Refining a nanobody against a flavin reductase

The target is a flavin reductase from Eubacteriales, and the sequence used here may be a single domain of it. The nanobody's site spans helices, strands and loops, and is rich in lysine and arginine.

Target sequence: MDLKRLGQISDSFNLQMPKGVFLSARDEDKDNVMTIGWGSIGVMWGKPVLTVVVRYSRYTAELLKNSDVFTVSVPKAGDMKEELRICGKVSGRDMDKFEKAGLTKAQGRTVNAPVILGCETQFECKILYRQSMEPNLLDGEIDKRHYTDHDYHVFYIGEIVDCY

Starting nanobody: QVQLVETGGGLVQPGGSLKLSCAASGSTINRFFLGWYRQAPGKQRELVATMFESGFGDSEDSVKGRFTISRDNAKNTVYLQMNSLKPEDTAVYYCNAERYEDTGLDYWGQGTQVTVSS

A model of the two together, with the target as the first chain:
Amino acid sequence: MDLKRLGQISDSFNLQMPKGVFLSARDEDKDNVMTIGWGSIGVMWGKPVLTVVVRYSRYTAELLKNSDVFTVSVPKAGDMKEELRICGKVSGRDMDKFEKAGLTKAQGRTVNAPVILGCETQFECKILYRQSMEPNLLDGEIDKRHYTDHDYHVFYIGEIVDCY
Amino acid sequence: QVQLVETGGGLVQPGGSLKLSCAASGSTINRFFLGWYRQAPGKQRELVATMFESGFGDSEDSVKGRFTISRDNAKNTVYLQMNSLKPEDTAVYYCNAERYEDTGLDYWGQGTQVTVSS
């Protein structure tokens, strides 16, 4: 993905992210989708990257222990609200979230993870770096507001290897 | 065990405003997928507004522009600001909280009555 393309899509990505996007991962025969509302798009190490965060407790975090890829599927603004709600509420440990939310998945074109058909933009990412949050490094107000149960996030910085 | 208590309902004239509160105890609300629902007599309970864990709030089309969900994590309370009220908004309003990836566990308040009459 070139930097001109990155600039063209960054506004729509940043506007939709807080309203929800789909993060998908696969470990062997197991895959999962979850709704995320935090992340960033930019440049690191001279490469276009997505940073996503997943709480320690999420099923997707378990899948990412054994995989070096993920996808982010961005719905068109105002679209797929119910699907985002379901994928943000229920656990893939106990059910097939794709079926529960009525999502149509396809195999990623470039990475071994599913993508969500019907979304406006697909990002296929290869993880370059992952880091569990260090609580002592958090701003105290952020820690107090978001992490009272100590269920912190793991950061995943993924190179965007395909975008469509 | 999480408990939710709604307050702020009442009788109001069309065009008026009310602010509903839902106080939570037993757990912090910042980890919950939050919702306000309503149920008119003889009708099914319907979703009115939601708030994602991210802090983004969204209102359903039937009340968009009139109702706003918000939360105050320090007070462990979620709110529904209702403006430009109409008779069809008459219902019992329920607060709902669901934990992410916590199978089958969601929590409901007992509800607060909102009556909009001319």

Residues are numbered sequentially along each chain, without an antibody numbering scheme. All structures and binding outcomes here are computed rather than measured.

At the start, the nanobody reaches the target with all three of its binding loops, CDR1, CDR2 and CDR3. Each round makes one swap in the best design so far and compares the result with that design.

Round 1 changes the nanobody's glutamate 101 to glycine, in CDR3, and predicted binding is weaker. The glutamate lies against target Arg58 and Ser91 and forms a salt bridge, a pairing of opposite charges, with Arg93. Glycine keeps only the backbone hydrogen bond to target Lys89, and nanobody Thr28 also loses its hydrogen bond to target Thr148. The lost contacts or glycine's extra flexibility could be responsible. The starting design stays.

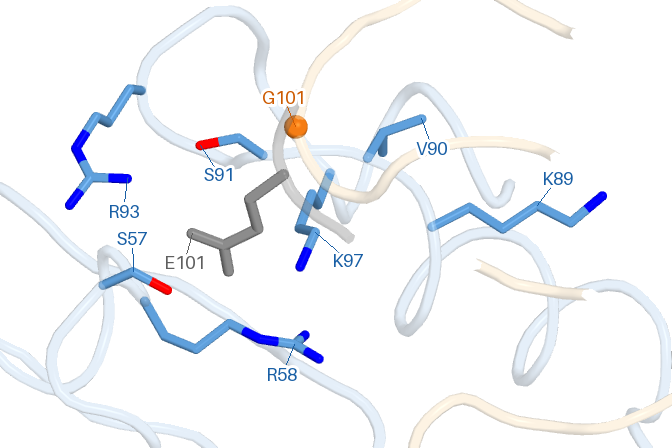
Glutamate 101 to glycine near target Arg58, Lys89 and Arg93, with the old side chain in gray, the new residue in orange and the target's residues in blue. Here and below, any dashes link polar atoms that lie close in one sampled model; the text counts only contacts that most of the models share.

Round 2 changes serine 54 to tyrosine, in CDR2, and is expected to enhance affinity. Serine touches target Gly37 and hydrogen bonds to the backbone of Pro18. Tyrosine spreads across target Thr35, Ile36, Gly37 and Trp38, hydrogen bonds to the backbone of Lys19, and uses its own backbone to bond with Trp38. Nanobody Glu101 also gains a salt bridge to target Arg58. The ring probably fills space that serine leaves empty, and Tyr54 is carried forward.

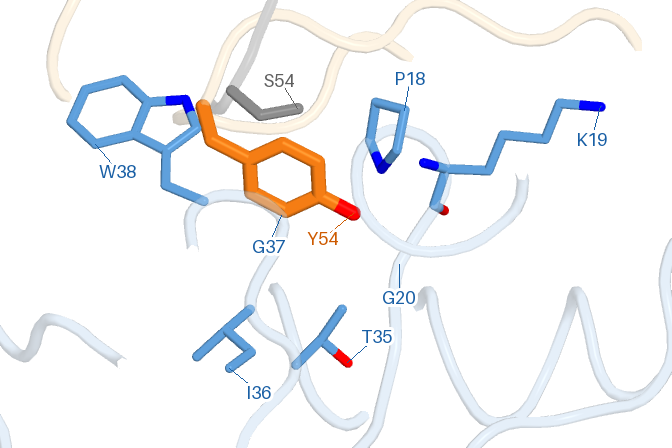
Serine 54 to tyrosine, beside target Lys19 and the stretch from Thr35 to Trp38.

In round 3, phenylalanine 56 to tyrosine, also in CDR2, gives stronger predicted binding. The ring goes from touching target Lys19 alone to resting against Pro18 as well. Elsewhere, target Arg85 gains a salt bridge with nanobody Asp58 and loses contact with nanobody Leu47. Phenylalanine also reaches Pro18 in the starting design, so that contact is a doubtful explanation, and the added hydroxyl may simply suit these polar surroundings. Tyr56 is kept.

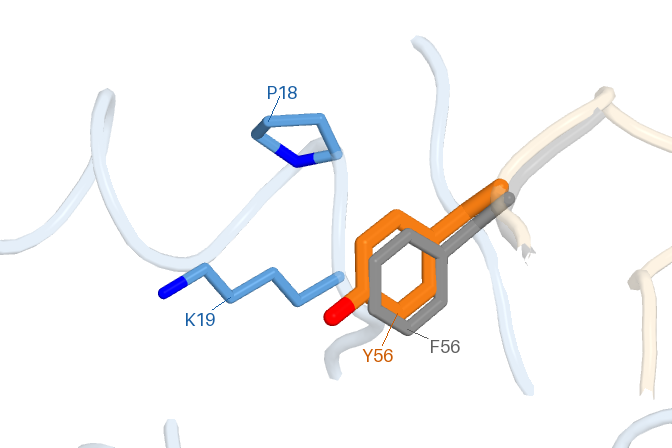
Phenylalanine 56 to tyrosine, with target Pro18 and Lys19.

Round 4 takes tyrosine 100 to glutamate, in CDR3, and the design is predicted to bind better. Contact with target Arg58, Val90 and Ser91 remains, while the tyrosine's packing against Gly88 and Lys89 and its hydrogen bonds to Lys97 and the Val90 backbone give way to salt bridges with Arg58 and Lys97. Among other shifts, nanobody Arg31 gains a hydrogen bond to target Ser57. A slimmer side chain may fit this basic patch better than a ring, though the swap does not separate shape from charge. Glu100 joins the best design so far.

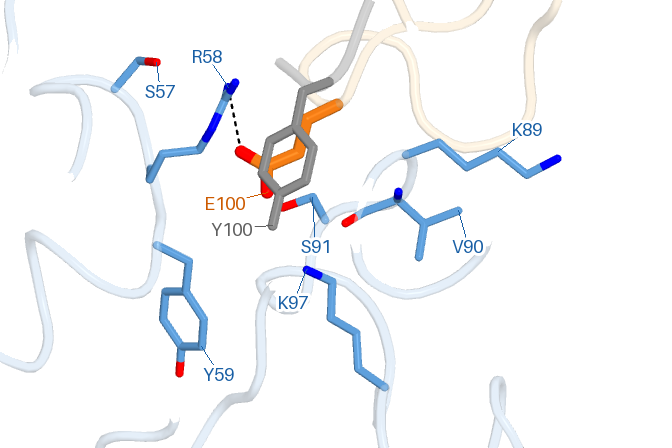
Tyrosine 100 to glutamate, among target Arg58, Val90, Ser91 and Lys97.

Round 5, glutamate 101 to serine, leaves predicted binding about the same. In the current design Glu101 only grazes target Arg58, and serine makes no lasting contact, so there seems to be little to lose. This glutamate is far more engaged in the starting design, a reminder that a residue's role can change as its neighbors change. The swap is not adopted.

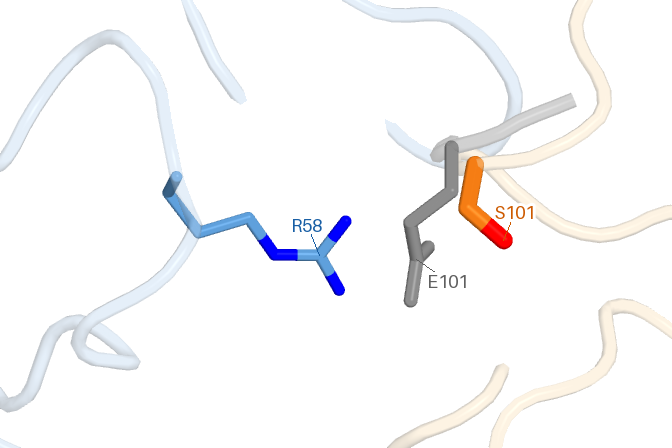
Glutamate 101 to serine, near target Arg58.

Round 6 changes glutamate 100 to isoleucine, with little expected effect on affinity. Isoleucine rests against target Arg58 and Lys89 but cannot form the salt bridges to Arg58 and Lys97. Meanwhile nanobody Glu101 picks up hydrogen bonds to the backbone of target Tyr59 and Lys89, which may compensate. A negative charge at position 100 therefore appears dispensable, but with no gain from the swap, Glu100 stays.

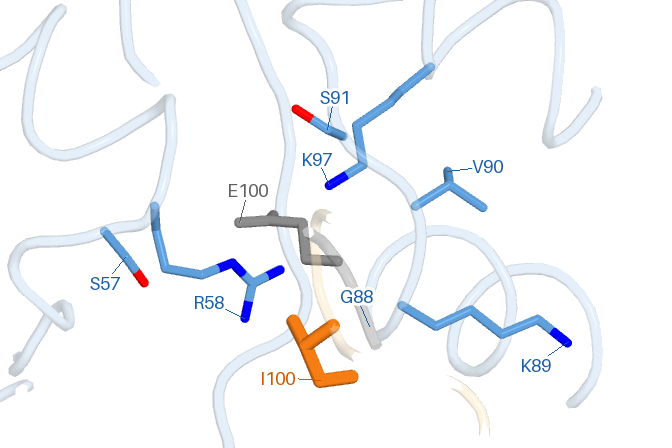
Glutamate 100 to isoleucine, with target Arg58, Lys89 and Lys97.

Round 7 returns tyrosine 56 to phenylalanine, which is expected to reduce affinity. Both rings lie against target Pro18 and Lys19, so the local contacts do not explain the difference. Farther off, nanobody Glu101 comes near the like charge of target Asp151. The result agrees with round 3 in favoring the hydroxyl, and Tyr56 remains.

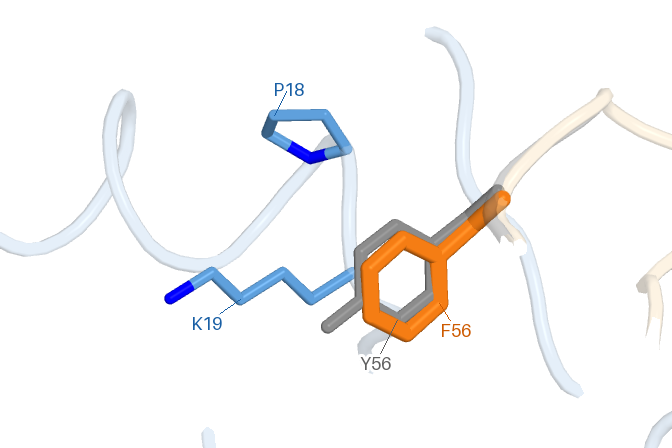
Tyrosine 56 to phenylalanine, beside target Pro18 and Lys19.

Round 8 reverts tyrosine 54 to serine, and the design is predicted to bind worse. Serine holds on to target Gly37 and keeps its backbone hydrogen bond to Trp38, but gives up the packing against Lys19, Thr35, Ile36 and Trp38 and the bond to the Lys19 backbone. The tyrosine's broad coverage seems to matter even after the swaps at positions 56 and 100, and it stays.

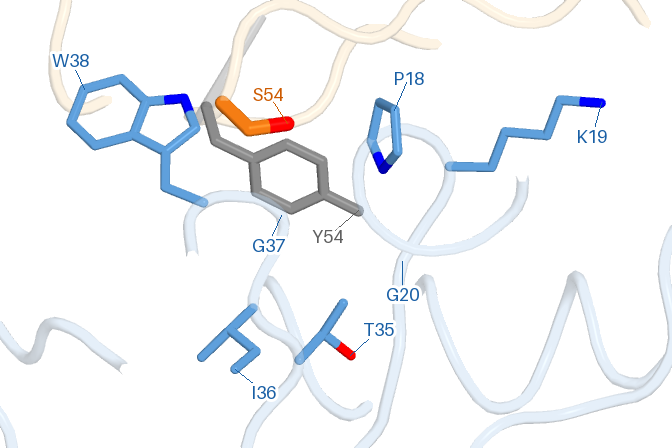
Tyrosine 54 to serine, with target Lys19, Thr35, Gly37 and Trp38.

In round 9, glutamate 100 to phenylalanine weakens predicted binding. The ring touches target Arg58, Gly88 and Lys89, while the salt bridges and the contacts with Val90 and Ser91 disappear. Nanobody Arg31 also loses its hydrogen bond to target Ser57. Since isoleucine is tolerated and both tyrosine and phenylalanine trail glutamate, aromatic bulk is a likelier cause than lost charge. Glu100 is retained.

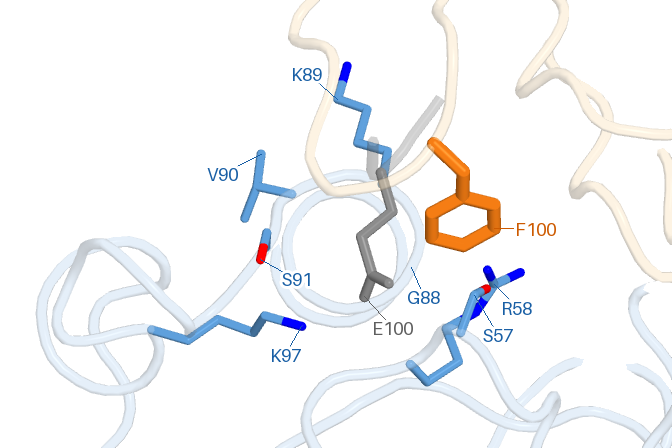
Glutamate 100 to phenylalanine, near target Arg58, Gly88 and Lys89.

Round 10 changes glutamate 98 to tryptophan, in CDR3, and is expected to reduce affinity. Glutamate lies along target Lys89 and pairs with its charge. Tryptophan instead bonds to that lysine's backbone and covers target Lys89, Val90 and Ser91, while nanobody Glu60 loses a salt bridge to target Arg85. Wider contact is no guarantee of improvement, and the large ring may disturb the fit around it. The swap is dropped.

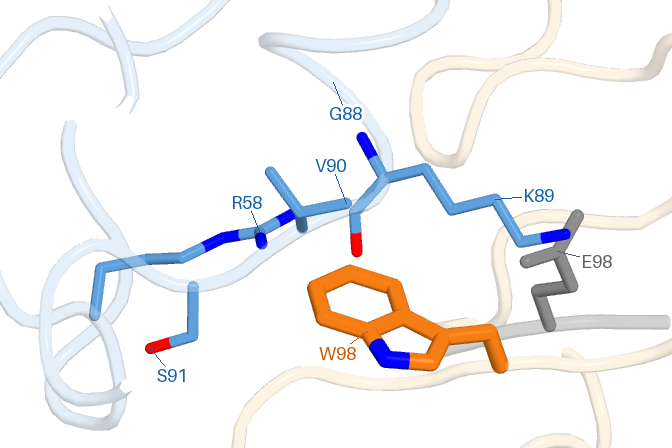
Glutamate 98 to tryptophan, with target Lys89, Val90 and Ser91.

Round 11 takes aspartate 58 to serine, in the nanobody's CDR2, and predicted binding is weaker. Aspartate forms a salt bridge with Lys81 on a target helix, whereas the short, neutral serine finds no stable partner. Hydrogen bonds from nanobody Arg31 and Asn73 are lost too, although nanobody Asn30 gains one. The missing charge pair is the simplest reading, and Asp58 stays.

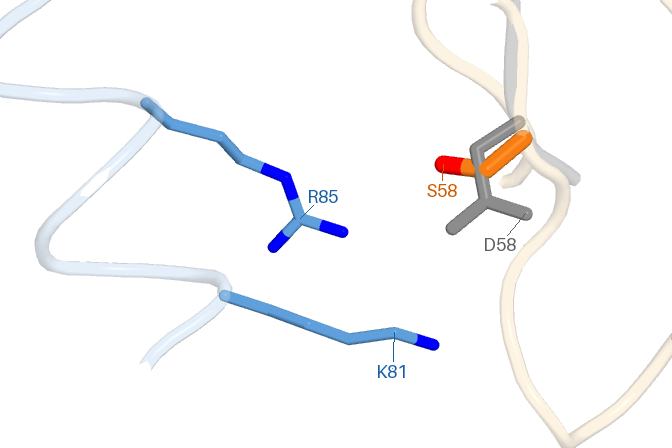
Aspartate 58 to serine, near target Lys81 and Arg85.

With glutamate 101 to leucine in round 12, the nanobody is predicted to bind worse. Glutamate skims target Arg58, and leucine only brushes Ser57, Arg58, Lys89 and Ser91. Elsewhere, nanobody Arg31, Phe52 and Glu53 lose contacts with target Ser57, Thr35 and Arg55, respectively. A hydrophobic side chain with nowhere to bury itself may unsettle the interface while offering little in return. Glu101 is kept.

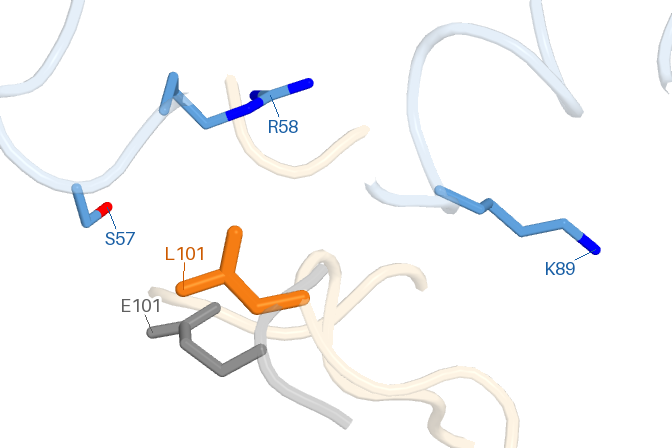
Glutamate 101 to leucine, with target Ser57, Arg58 and Lys89.

Round 13 changes glutamate 98 to glutamine, and predicted affinity is essentially unchanged. Glutamine has nearly the same size and shape but no charge, so it still lies against target Lys89 without forming the salt bridge. This suggests that the charge pair itself adds little. The best design so far keeps Glu98.

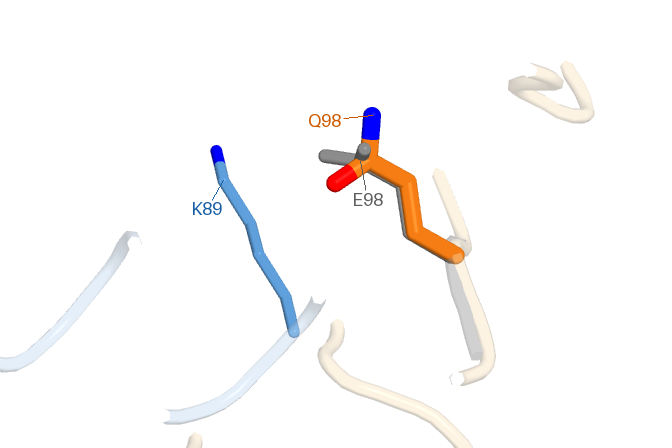
Glutamate 98 to glutamine, beside target Lys89.

Round 14, glutamate 98 to aspartate, gives weaker predicted binding. Aspartate keeps the charge but is one carbon shorter, and it touches target Lys89 without making the salt bridge. Glutamine loses that same bridge at no apparent cost, so the contacts alone do not explain the drop. Taken with the tryptophan result, it suggests that length and shape count for more than charge here. Glu98 remains.

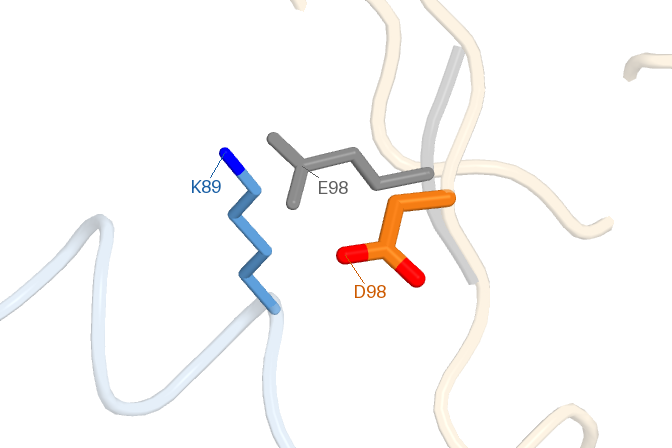
Glutamate 98 to aspartate, beside target Lys89.

Round 15 changes tyrosine 54 to glycine, and the design is predicted to bind far worse. Only the backbone hydrogen bond to target Trp38 survives. The bond to target Lys19 goes, along with all packing against Lys19 and Thr35 through Trp38. Tyrosine, serine and glycine thus form a series in which less side chain means weaker predicted binding, probably because less of this surface is covered. Tyr54 stays.

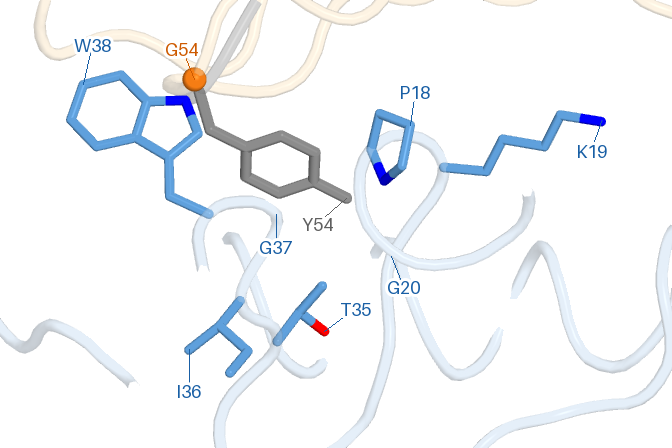
Tyrosine 54 to glycine, with target Lys19 and Thr35 through Trp38.

Round 16 takes arginine 31 to phenylalanine, in CDR1, and is expected to reduce affinity greatly. Despite sitting near the positive charges of target Arg55 and Arg58, the arginine forms salt bridges with target Asp149 and Asp151 and a hydrogen bond to Ser57. Phenylalanine makes no lasting contact, and the whole nanobody shifts on the target. Its Phe33, Phe52 and Glu53 lose contacts while its Phe32 and Glu98 find new ones. Arg31 probably anchors the orientation, and it is retained.

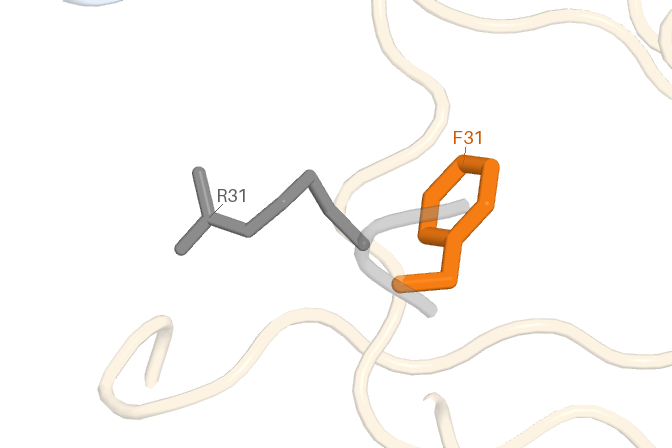
Arginine 31 to phenylalanine, with the earlier nanobody overlaid on the new pose and no target residue near enough to draw.

The best design overall comes from round 4 and carries serine 54 to tyrosine, phenylalanine 56 to tyrosine and tyrosine 100 to glutamate. It is predicted to bind far better than the start, and its interface is modelled with moderate confidence.

Final nanobody: QVQLVETGGGLVQPGGSLKLSCAASGSTINRFFLGWYRQAPGKQRELVATMFEYGYGDSEDSVKGRFTISRDNAKNTVYLQMNSLKPEDTAVYYCNAEREEDTGLDYWGQGTQVTVSS

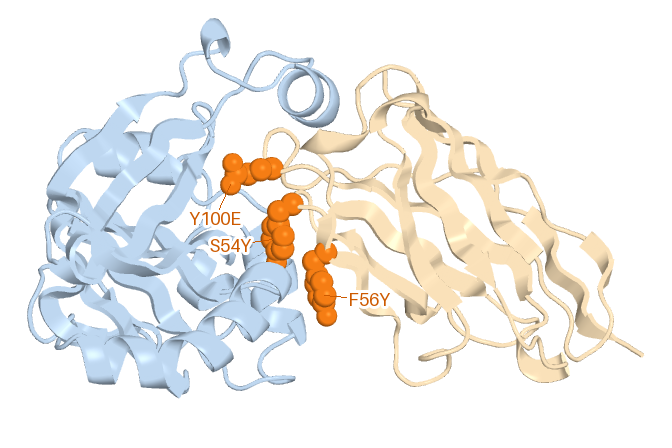
The whole final complex, with the target in pale blue, the nanobody in pale orange and the side chains that differ from the start as orange spheres.

Against this target, the predictions most strongly favor a binder with arginine at position 31, facing target Asp149 and Asp151, and tyrosine at 54, covering target Thr35 through Trp38. They also prefer tyrosine to phenylalanine at 56, beside target Pro18 and Lys19, and aspartate at 58, opposite target Lys81. In CDR3 they favor a side chain of glutamate or glutamine length at 98 and a non-aromatic one, glutamate or isoleucine, at 100. With Glu100 in place, position 101 accepts glutamate or serine. The choices predicted to weaken binding, and so to avoid, are phenylalanine at 31, small residues at 54, serine at 58, tryptophan or aspartate at 98, aromatic rings at 100, and leucine or, at least in the starting design, glycine at 101.